# Mutations in an antibody Fv designed against a DUF2922 protein

The target is a DUF2922 domain-containing protein from an uncultured Clostridium species.

Target sequence: MFEKVLVMTFTNGTGKKFSLKLKDLVEDLDQVALVEIMDTIIENEIFTVGDYPLIEKVKCELIATETTPFKVA

Starting Fv, numbered sequentially along each chain: VH: QVQLQQSGAELVRPGASVTLSCKASGYYVVIHEIHWVKQTPVHGLEWIGTIDLDDGKTAYNQKFKGKAILTAGKSSSTAYMELRSLTSEDSAVYYCTGDDGSGWYWGQGTLVTVSA VL: DVVMTQTPLSLPVSLGDQASISCRSSQSLVDKYGYNLLHWYLQKPGQSPNLLIYKASKRFSGVPDRFSGSGSGTDFTLKISRVEAEDLGVYFCSQDLNSPYTFGGGTKLEIK

Here is the predicted structure of the unmutated complex.
């Protein structure tokens, strides 16, 4: 069982770092698609944090959690 | 909206150490910067230091270097502050704050009382 | 270190009065983008500080419009047009432009 969370990290206009988390993502996004999503967020100023738009990409991480149950009986 | 939940009050003996915690939560935006602040009647509000919850990098007020040690649990979005070699001068209310670039959001505070 | 000086230390008022609190910094608080990194907090009795005004003049969400901030550079003012009982407590200014970040000594707003 996999749970996947996309974590995109940006700086805003003050130079501080913030992350956006997206859950329940469509699987199998490649690097090109991820960069395009982050560029779109910046170019369109879709998100602001503390009245400042996100302006620079820092990193993008996919956090996948796998739960493997083991029988103990 | 960032919410900060701090650990409970501490009653400790001189010479001991204590670790305080500050859990950050939010829906879509994860704030990376957490500040720690000491409040006493004599000195008012004093900034202790800052930790980035993502990479663990710290900055300290020189006054508190060696007294306070800041660490982070990235997966739990929790900041920790260890206060070492406690004396009565360390008795205070300690706050954590989240910094989203607009100003600071404060936790509820943790009272530390150092008593023999 | 940037020294933050608040006046007055105590401000007794009657409900409905206008109140004015001054904060002066030992250095300019204008950042490279032209913003004043000066913020105002209210600490009500038994509570943690709560943000009122950020970047000198911007009201935080949910803060009544009877609160206003003004000033630039080194001189800043917080005004309350009509004091209500819920406004009582200690007001602090702060700067987060230069490390170490520093706070004013506080102004206690209290009933005459």
């Amino acid at each position: 069982m996999f749970e996947k969370v996309l974590v995109m990290t940006f700086t805003n206009g003050t130079g501080k770092k913030f992350s956006l988390k997206l859950k329940d993502l469509v699987e199998d996004l490649d690097q090109v698609a991820l960069v395009e999503i982050m560029d779109t967020i910046i170019e369109n100023e879709i998100f602001t944090v503390g009245d400042y738009p996100l302006i620079e990409k820092v990193k993008c991480e996919l956090i996948a959690t796998e739960t493997t149950p083991f029988k103990v009986a | 909206q960032v919410q900060l939940q701090q650990s409970g009050a501490e009653l400790v003996r001189p010479g001991a150490s204590v670790t305080l915690s500050c859990k950050a939560s939010g829906y879509y935006v994860v704030i990376h910067e957490i500040h720690w602040v000491k409040q006493t009647p004599v000195h008012g509000l004093e900034w202790i230091g800052t930790i980035d919850l993502d990479d663990g990098k710290t900055a300290y007020n020189q006054k508190f270097k060696g007294k306070a040690i800041l660490t982070a649990g990235k997966s739990s979005s929790t900041a920790y502050m260890e206060l070492r070699s406690l004396t009565s001068e360390d008795s205070a209310v300690y706050y954590c704050t989240g910094d989203d670039g607009s100003g600071w959001y404060w936790g509820q505070g943790t009272l530390v009382t150092v008593s023999a | 270190d940037v020294v933050m000086t608040q006046t007055p230390l105590s401000l007794p008022v009657s409900l409905g009065d206008q109140a004015s609190i001054s904060c002066r910094s030992s250095q300019s608080l204008v950042d490279k983008y032209g913003y004043n990194l000066l913020h105002w907090y209210l600490q009500k009795p038994g509570q943690s500080p709560n943000l009122l005004i950020y970047k000198a003049s911007k009201r935080f969400s949910g803060v009544p419009d009877r609160f206003s901030g003004s000033g630039s550079g080194t001189d800043f003012t917080l005004k309350i047009s009509r004091v209500e009982a819920e406004d009582l407590g200690v007001y602090f200014c702060s700067q987060d432009l230069n490390s170490p970040y520093t706070f004013g000594g506080g102004t206690k707003l209290e009933i005459k």

All structures and outcomes described here are predicted by computation rather than measured.

1. Heavy-chain V29L and D99N give a mutant that is superior to the starting design by the score and becomes the running best. In CDR-H1, V29 only grazes the target, whereas the longer leucine packs against target F18 and V49. In CDR-H3, N99 gives up the aspartate's salt bridge to target K16. The hydrophobic gain plausibly outweighs this loss, although neither mutation is tested alone.

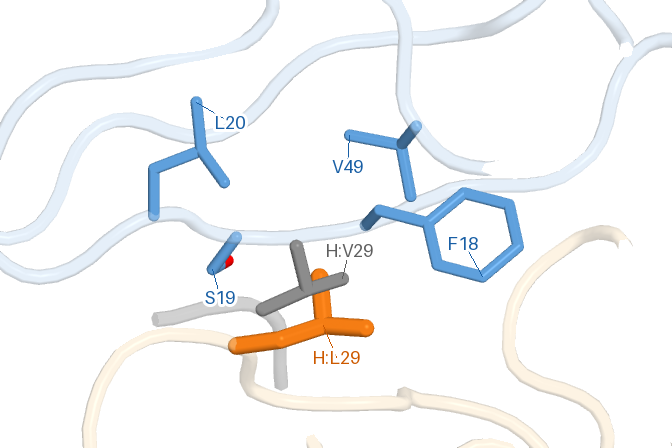
Heavy-chain V29L, with the old side chain in gray, the new in orange, and target F18, S19, L20 and V49 in blue. The close-ups each come from a single predicted structure, whose polar contacts are dashed; some don't hold up in repeat predictions, and the text doesn't count them.

2. With light-chain Y33L and Y35L, the mutant is far inferior to the running best by the score. In CDR-L1, Y33 lies against target G13, T14, Y52 and P53, while Y35 contacts target D51 and Y52 and hydrogen-bonds to the D51 backbone. Leucine offers neither a flat ring nor a hydroxyl, and no reliable complex is predicted.

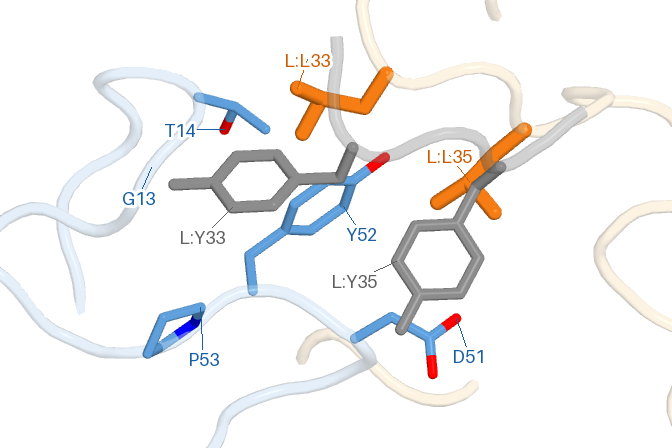
Light-chain Y33L and Y35L beside target G13, T14, D51, Y52 and P53.

3. Heavy-chain L29K paired with light-chain Y33T is markedly inferior by the score. The mutant cannot be placed with confidence, but lysine would bring a charge to hydrophobic target F18 and V49, and threonine is probably too short to span the target loops that tyrosine covers.

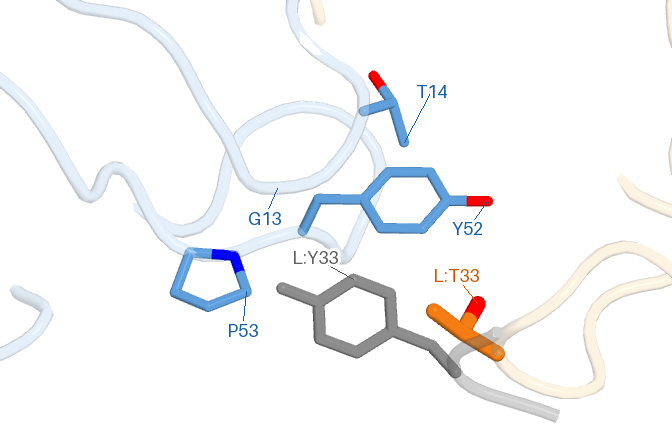
Light-chain Y33T with target G13, T14, Y52 and P53.

4. Combining heavy-chain G26S with light-chain Y35N yields a greatly inferior mutant by the score. G26, in CDR-H1, only skims target K21, so losing the tyrosine's packing on target D51 and Y52 seems the likelier cause. The new geometry is uncertain, and glycine's flexibility may also matter.

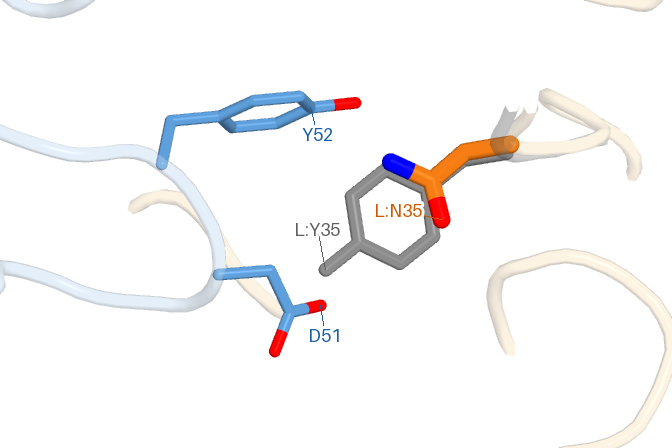
Light-chain Y35N, overlaid on the earlier pose, near target D51 and Y52.

5. The mutant carrying heavy-chain Y27I with light-chain Y35H and K55F is inferior by the score. Isoleucine loses most of the tyrosine's contact with target K23. Light-chain H35 still packs on target D51 and Y52, but its hydrogen bond moves to Y52. In CDR-L2, F55 keeps lysine's packing but cannot form its salt bridge to target D51. Any of these changes could contribute.

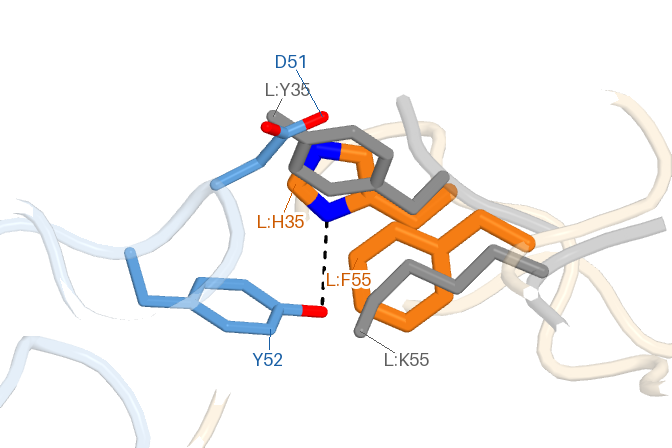
Light-chain Y35H and K55F beside target D51 and Y52.

6. Heavy-chain Y28I, D52P and D54S together are far inferior by the score. Y28 bonds to target K21 through its backbone, which isoleucine could in principle preserve. The CDR-H2 mutations remove the carboxylates that pair with target K17 and K59, and proline may distort the loop, though no dependable model shows this.

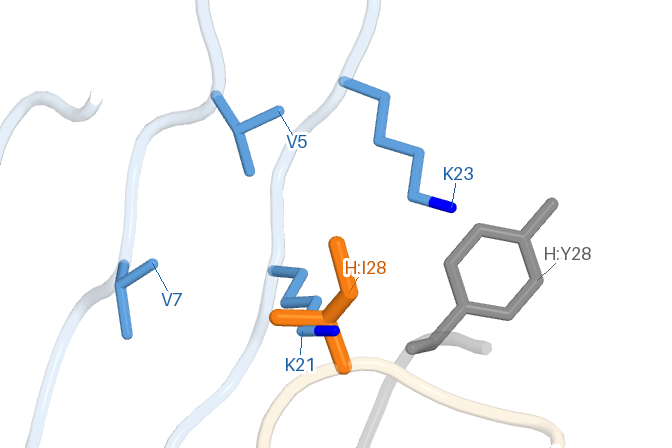
Heavy-chain Y28I, overlaid on the earlier pose, with target V5, V7, K21 and K23.

7. Heavy-chain Y27S, D52N and D54L leave the mutant inferior by a wide margin in the score, with its placement unresolved. Serine lacks the ring that rests on target K23, and the acidic partners of target K17 and K59 again become neutral. This lysine patch appears to favor negative charge opposite it.

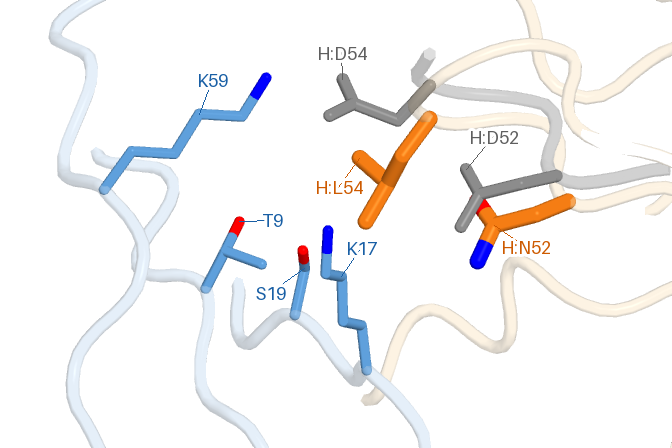
Heavy-chain D52N and D54L near target T9, K17, S19 and K59.

8. A mutant with heavy-chain V30T and W104H is inferior by the score. The more polar threonine keeps the backbone hydrogen bond to target S19 but loses valine's packing on S19 and K21. Position 104 in CDR-H3 makes no lasting target contact in either form, yet nearby heavy-chain G101 loses its backbone bond to target D51, possibly through a shift of the loop.

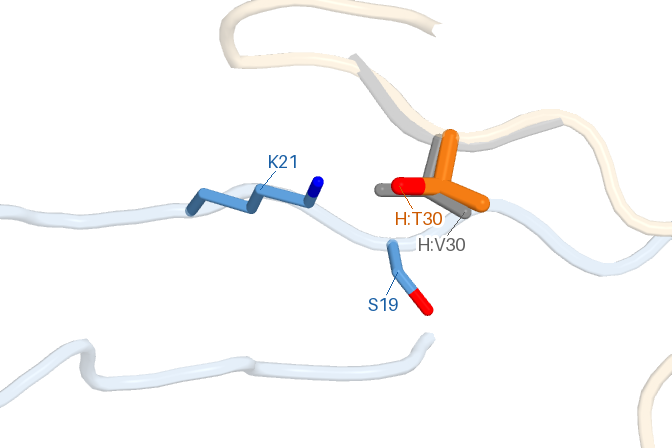
Heavy-chain V30T beside target S19 and K21.

9. Introducing heavy-chain Y28G, L29V and H32K produces an inferior mutant by the score, without a trustworthy pose. Glycine may loosen the backbone paired with target K21, and valine shortens the side chain reaching target F18 and V49. Lysine replaces a histidine that packs on target K17 and F18 and hydrogen-bonds to S19, and it may repel K17.

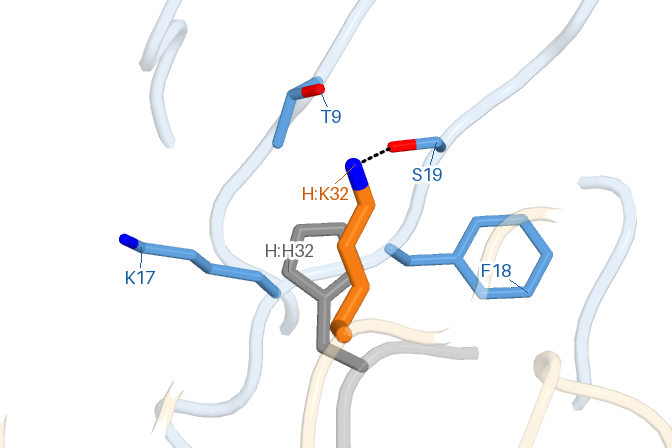
Heavy-chain H32K with target T9, K17, F18 and S19.

10. Heavy-chain H32Q with D52Y is strongly inferior by the score. Both original residues engage target K17, histidine by packing and aspartate by a salt bridge. Losing that ring and charge while adding a bulky tyrosine could disrupt the site, but the new contacts cannot be assigned.

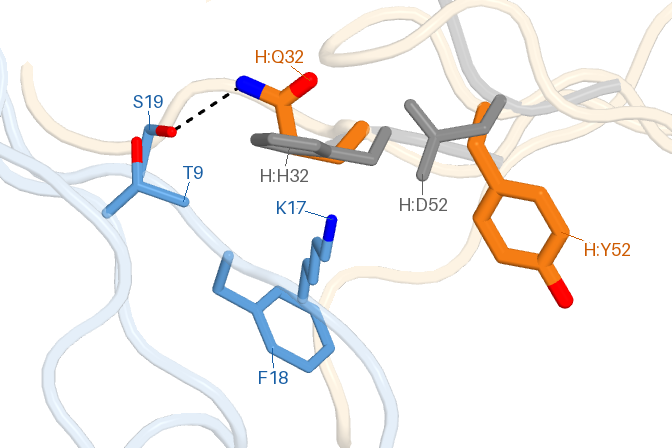
Heavy-chain H32Q and D52Y near target T9, K17, F18 and S19.

11. When heavy-chain G101I accompanies light-chain L37F, the result is far inferior by the score. G101 bonds to the backbone of target D51, while L37 in CDR-L1 just brushes target Y52. Larger side chains may crowd this target loop, although no convincing complex emerges to confirm it.

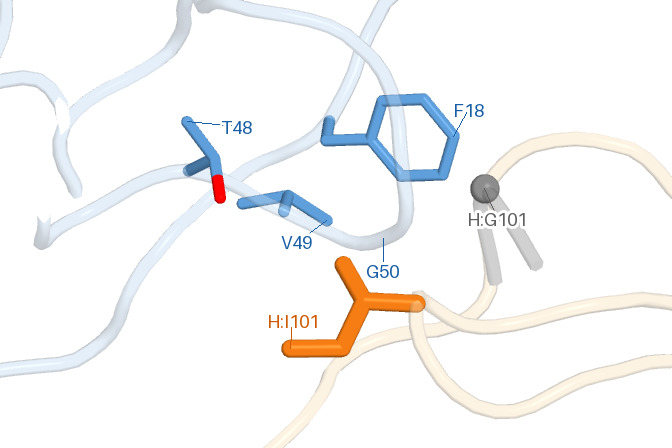
Heavy-chain G101I, overlaid on the earlier pose, with target F18, T48, V49 and G50.

12. Heavy-chain N99T and light-chain L97Y make a superior mutant by the score, and both are carried forward. Threonine, like asparagine, only grazes target F18, and position 97 in CDR-L3 has no persistent target contact before or after. Some packing on target K16 and T14 is even lost elsewhere, while heavy-chain D54 is no longer close to the like-charged target E61. The contacts do not clearly explain the gain.

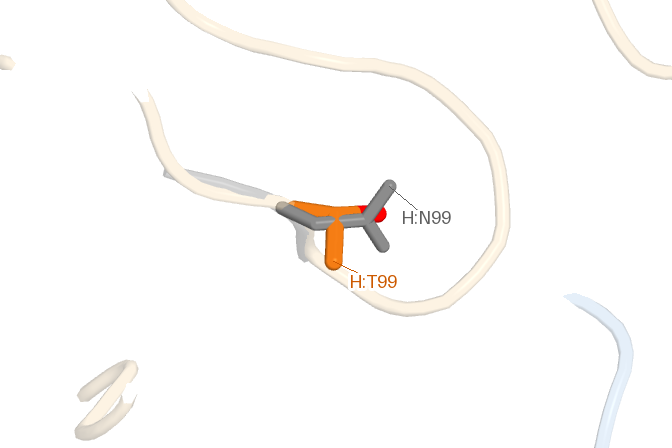
Heavy-chain N99T, with no target residue near enough to draw.

13. Heavy-chain Y28F with light-chain Y33H and Y35R is much inferior to the new running best by the score. No pose is secure, but phenylalanine should permit the backbone bond to target K21. Suspicion therefore falls on replacing the CDR-L1 tyrosines around target Y52 with a smaller ring and a flexible cation.

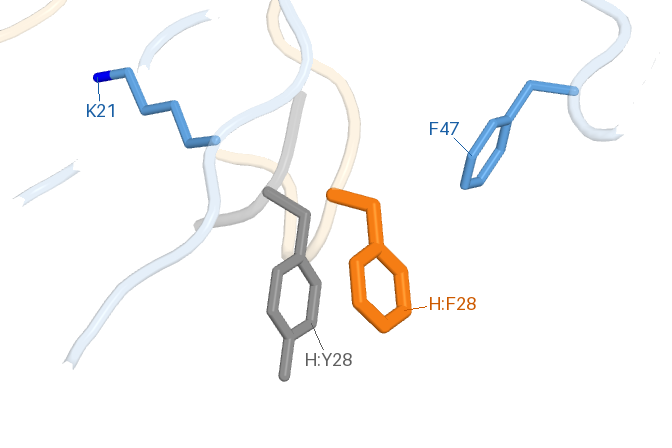
Heavy-chain Y28F beside target K21 and F47.

14. The combination of heavy-chain D54E with light-chain S99L and Y101L is superior by the score and becomes the running best. Glutamate, longer by a methylene, retains the salt bridges to target K17 and K59 and now packs against both. Heavy-chain E33 and T99 gain packing on target K16, although heavy-chain D52 and K74 lose their salt bridges to target K17 and E61, respectively. Neither CDR-L3 leucine steadily contacts the target, so glutamate is the most visible explanation, though its effect is not isolated.

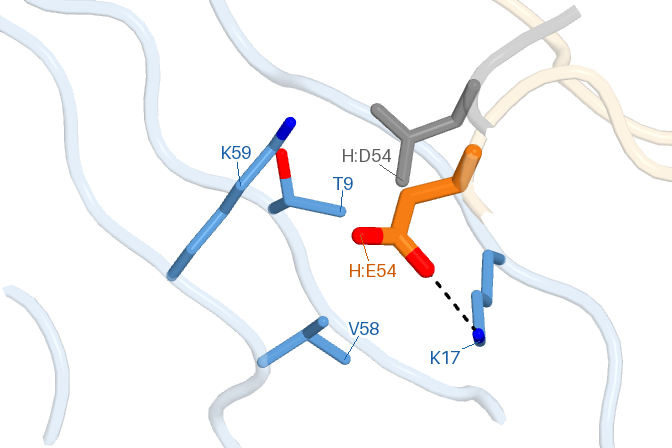
Heavy-chain D54E with target T9, K17, V58 and K59.

15. Light-chain Y33V and Y35S render the mutant far inferior by the score, with no well-defined complex. These small side chains presumably cannot reproduce the tyrosines' coverage of target G13, D51, Y52 and P53.

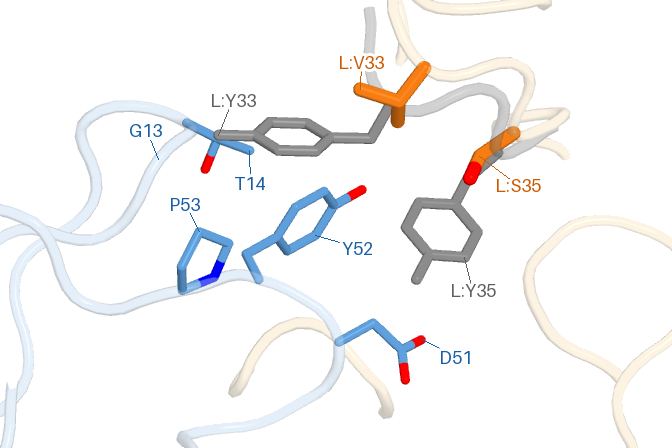
Light-chain Y33V and Y35S, overlaid on the earlier pose, near target G13, T14, D51, Y52 and P53.

16. With heavy-chain E54D and S102N, the mutant is inferior by the score. Aspartate keeps the salt bridges to target K17 and K59 but loses the packing. In CDR-H3, N102 rests on target G50 and still bonds to the backbone of target D51, but lacks serine's bond to its side chain. Heavy-chain G101 also loses its bond to D51, and heavy-chain E33 its packing on target K16. Either mutation could be responsible.

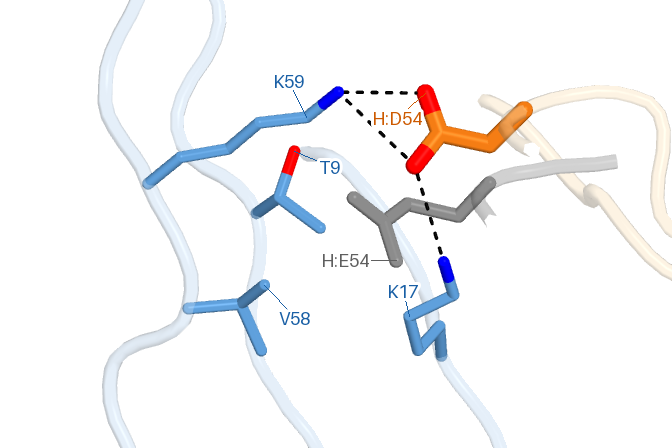
Heavy-chain E54D with target T9, K17, V58 and K59.

The best design overall is mutant 14, carrying heavy-chain V29L, D54E and D99T and light-chain L97Y, S99L and Y101L. It is far superior to the start by the score, and its interface is predicted with moderate confidence.

Final sequence: VH: QVQLQQSGAELVRPGASVTLSCKASGYYLVIHEIHWVKQTPVHGLEWIGTIDLEDGKTAYNQKFKGKAILTAGKSSSTAYMELRSLTSEDSAVYYCTGTDGSGWYWGQGTLVTVSA VL: DVVMTQTPLSLPVSLGDQASISCRSSQSLVDKYGYNLLHWYLQKPGQSPNLLIYKASKRFSGVPDRFSGSGSGTDFTLKISRVEAEDLGVYFCSQDYNLPLTFGGGTKLEIK

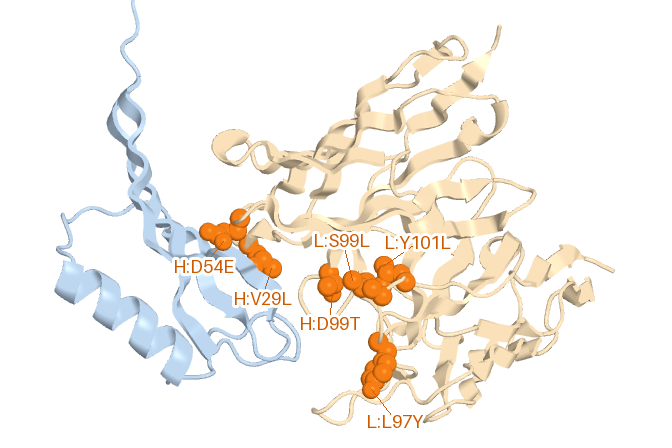
The final complex, with the target in pale blue, the binder in pale orange and side chains that differ from the start as orange spheres.

The predictions favor a binder that pairs the backbone of heavy-chain positions 28 and 30 with target K21 and S19. Around this pairing they favor heavy-chain Y27 against target K23, leucine at 29 against target F18 and V49, valine at 30 and histidine at 32. Acidic heavy-chain residues at 33, 54 and 55 complement target K16, K17 and K59, with glutamate apparently preferred at 54. The target loop from G50 to P53 is best met by small heavy-chain G101 and S102, aromatic light-chain Y33 and Y35, and positive light-chain K55 and K58 beside target D51.

Because every mutant combines mutations, these individual preferences remain inferences. Taken together, the predictions disfavor replacing the CDR-L1 tyrosines, neutralizing the CDR-H2 acids, placing lysine at heavy-chain 29 or 32, and adding bulk at heavy-chain 101.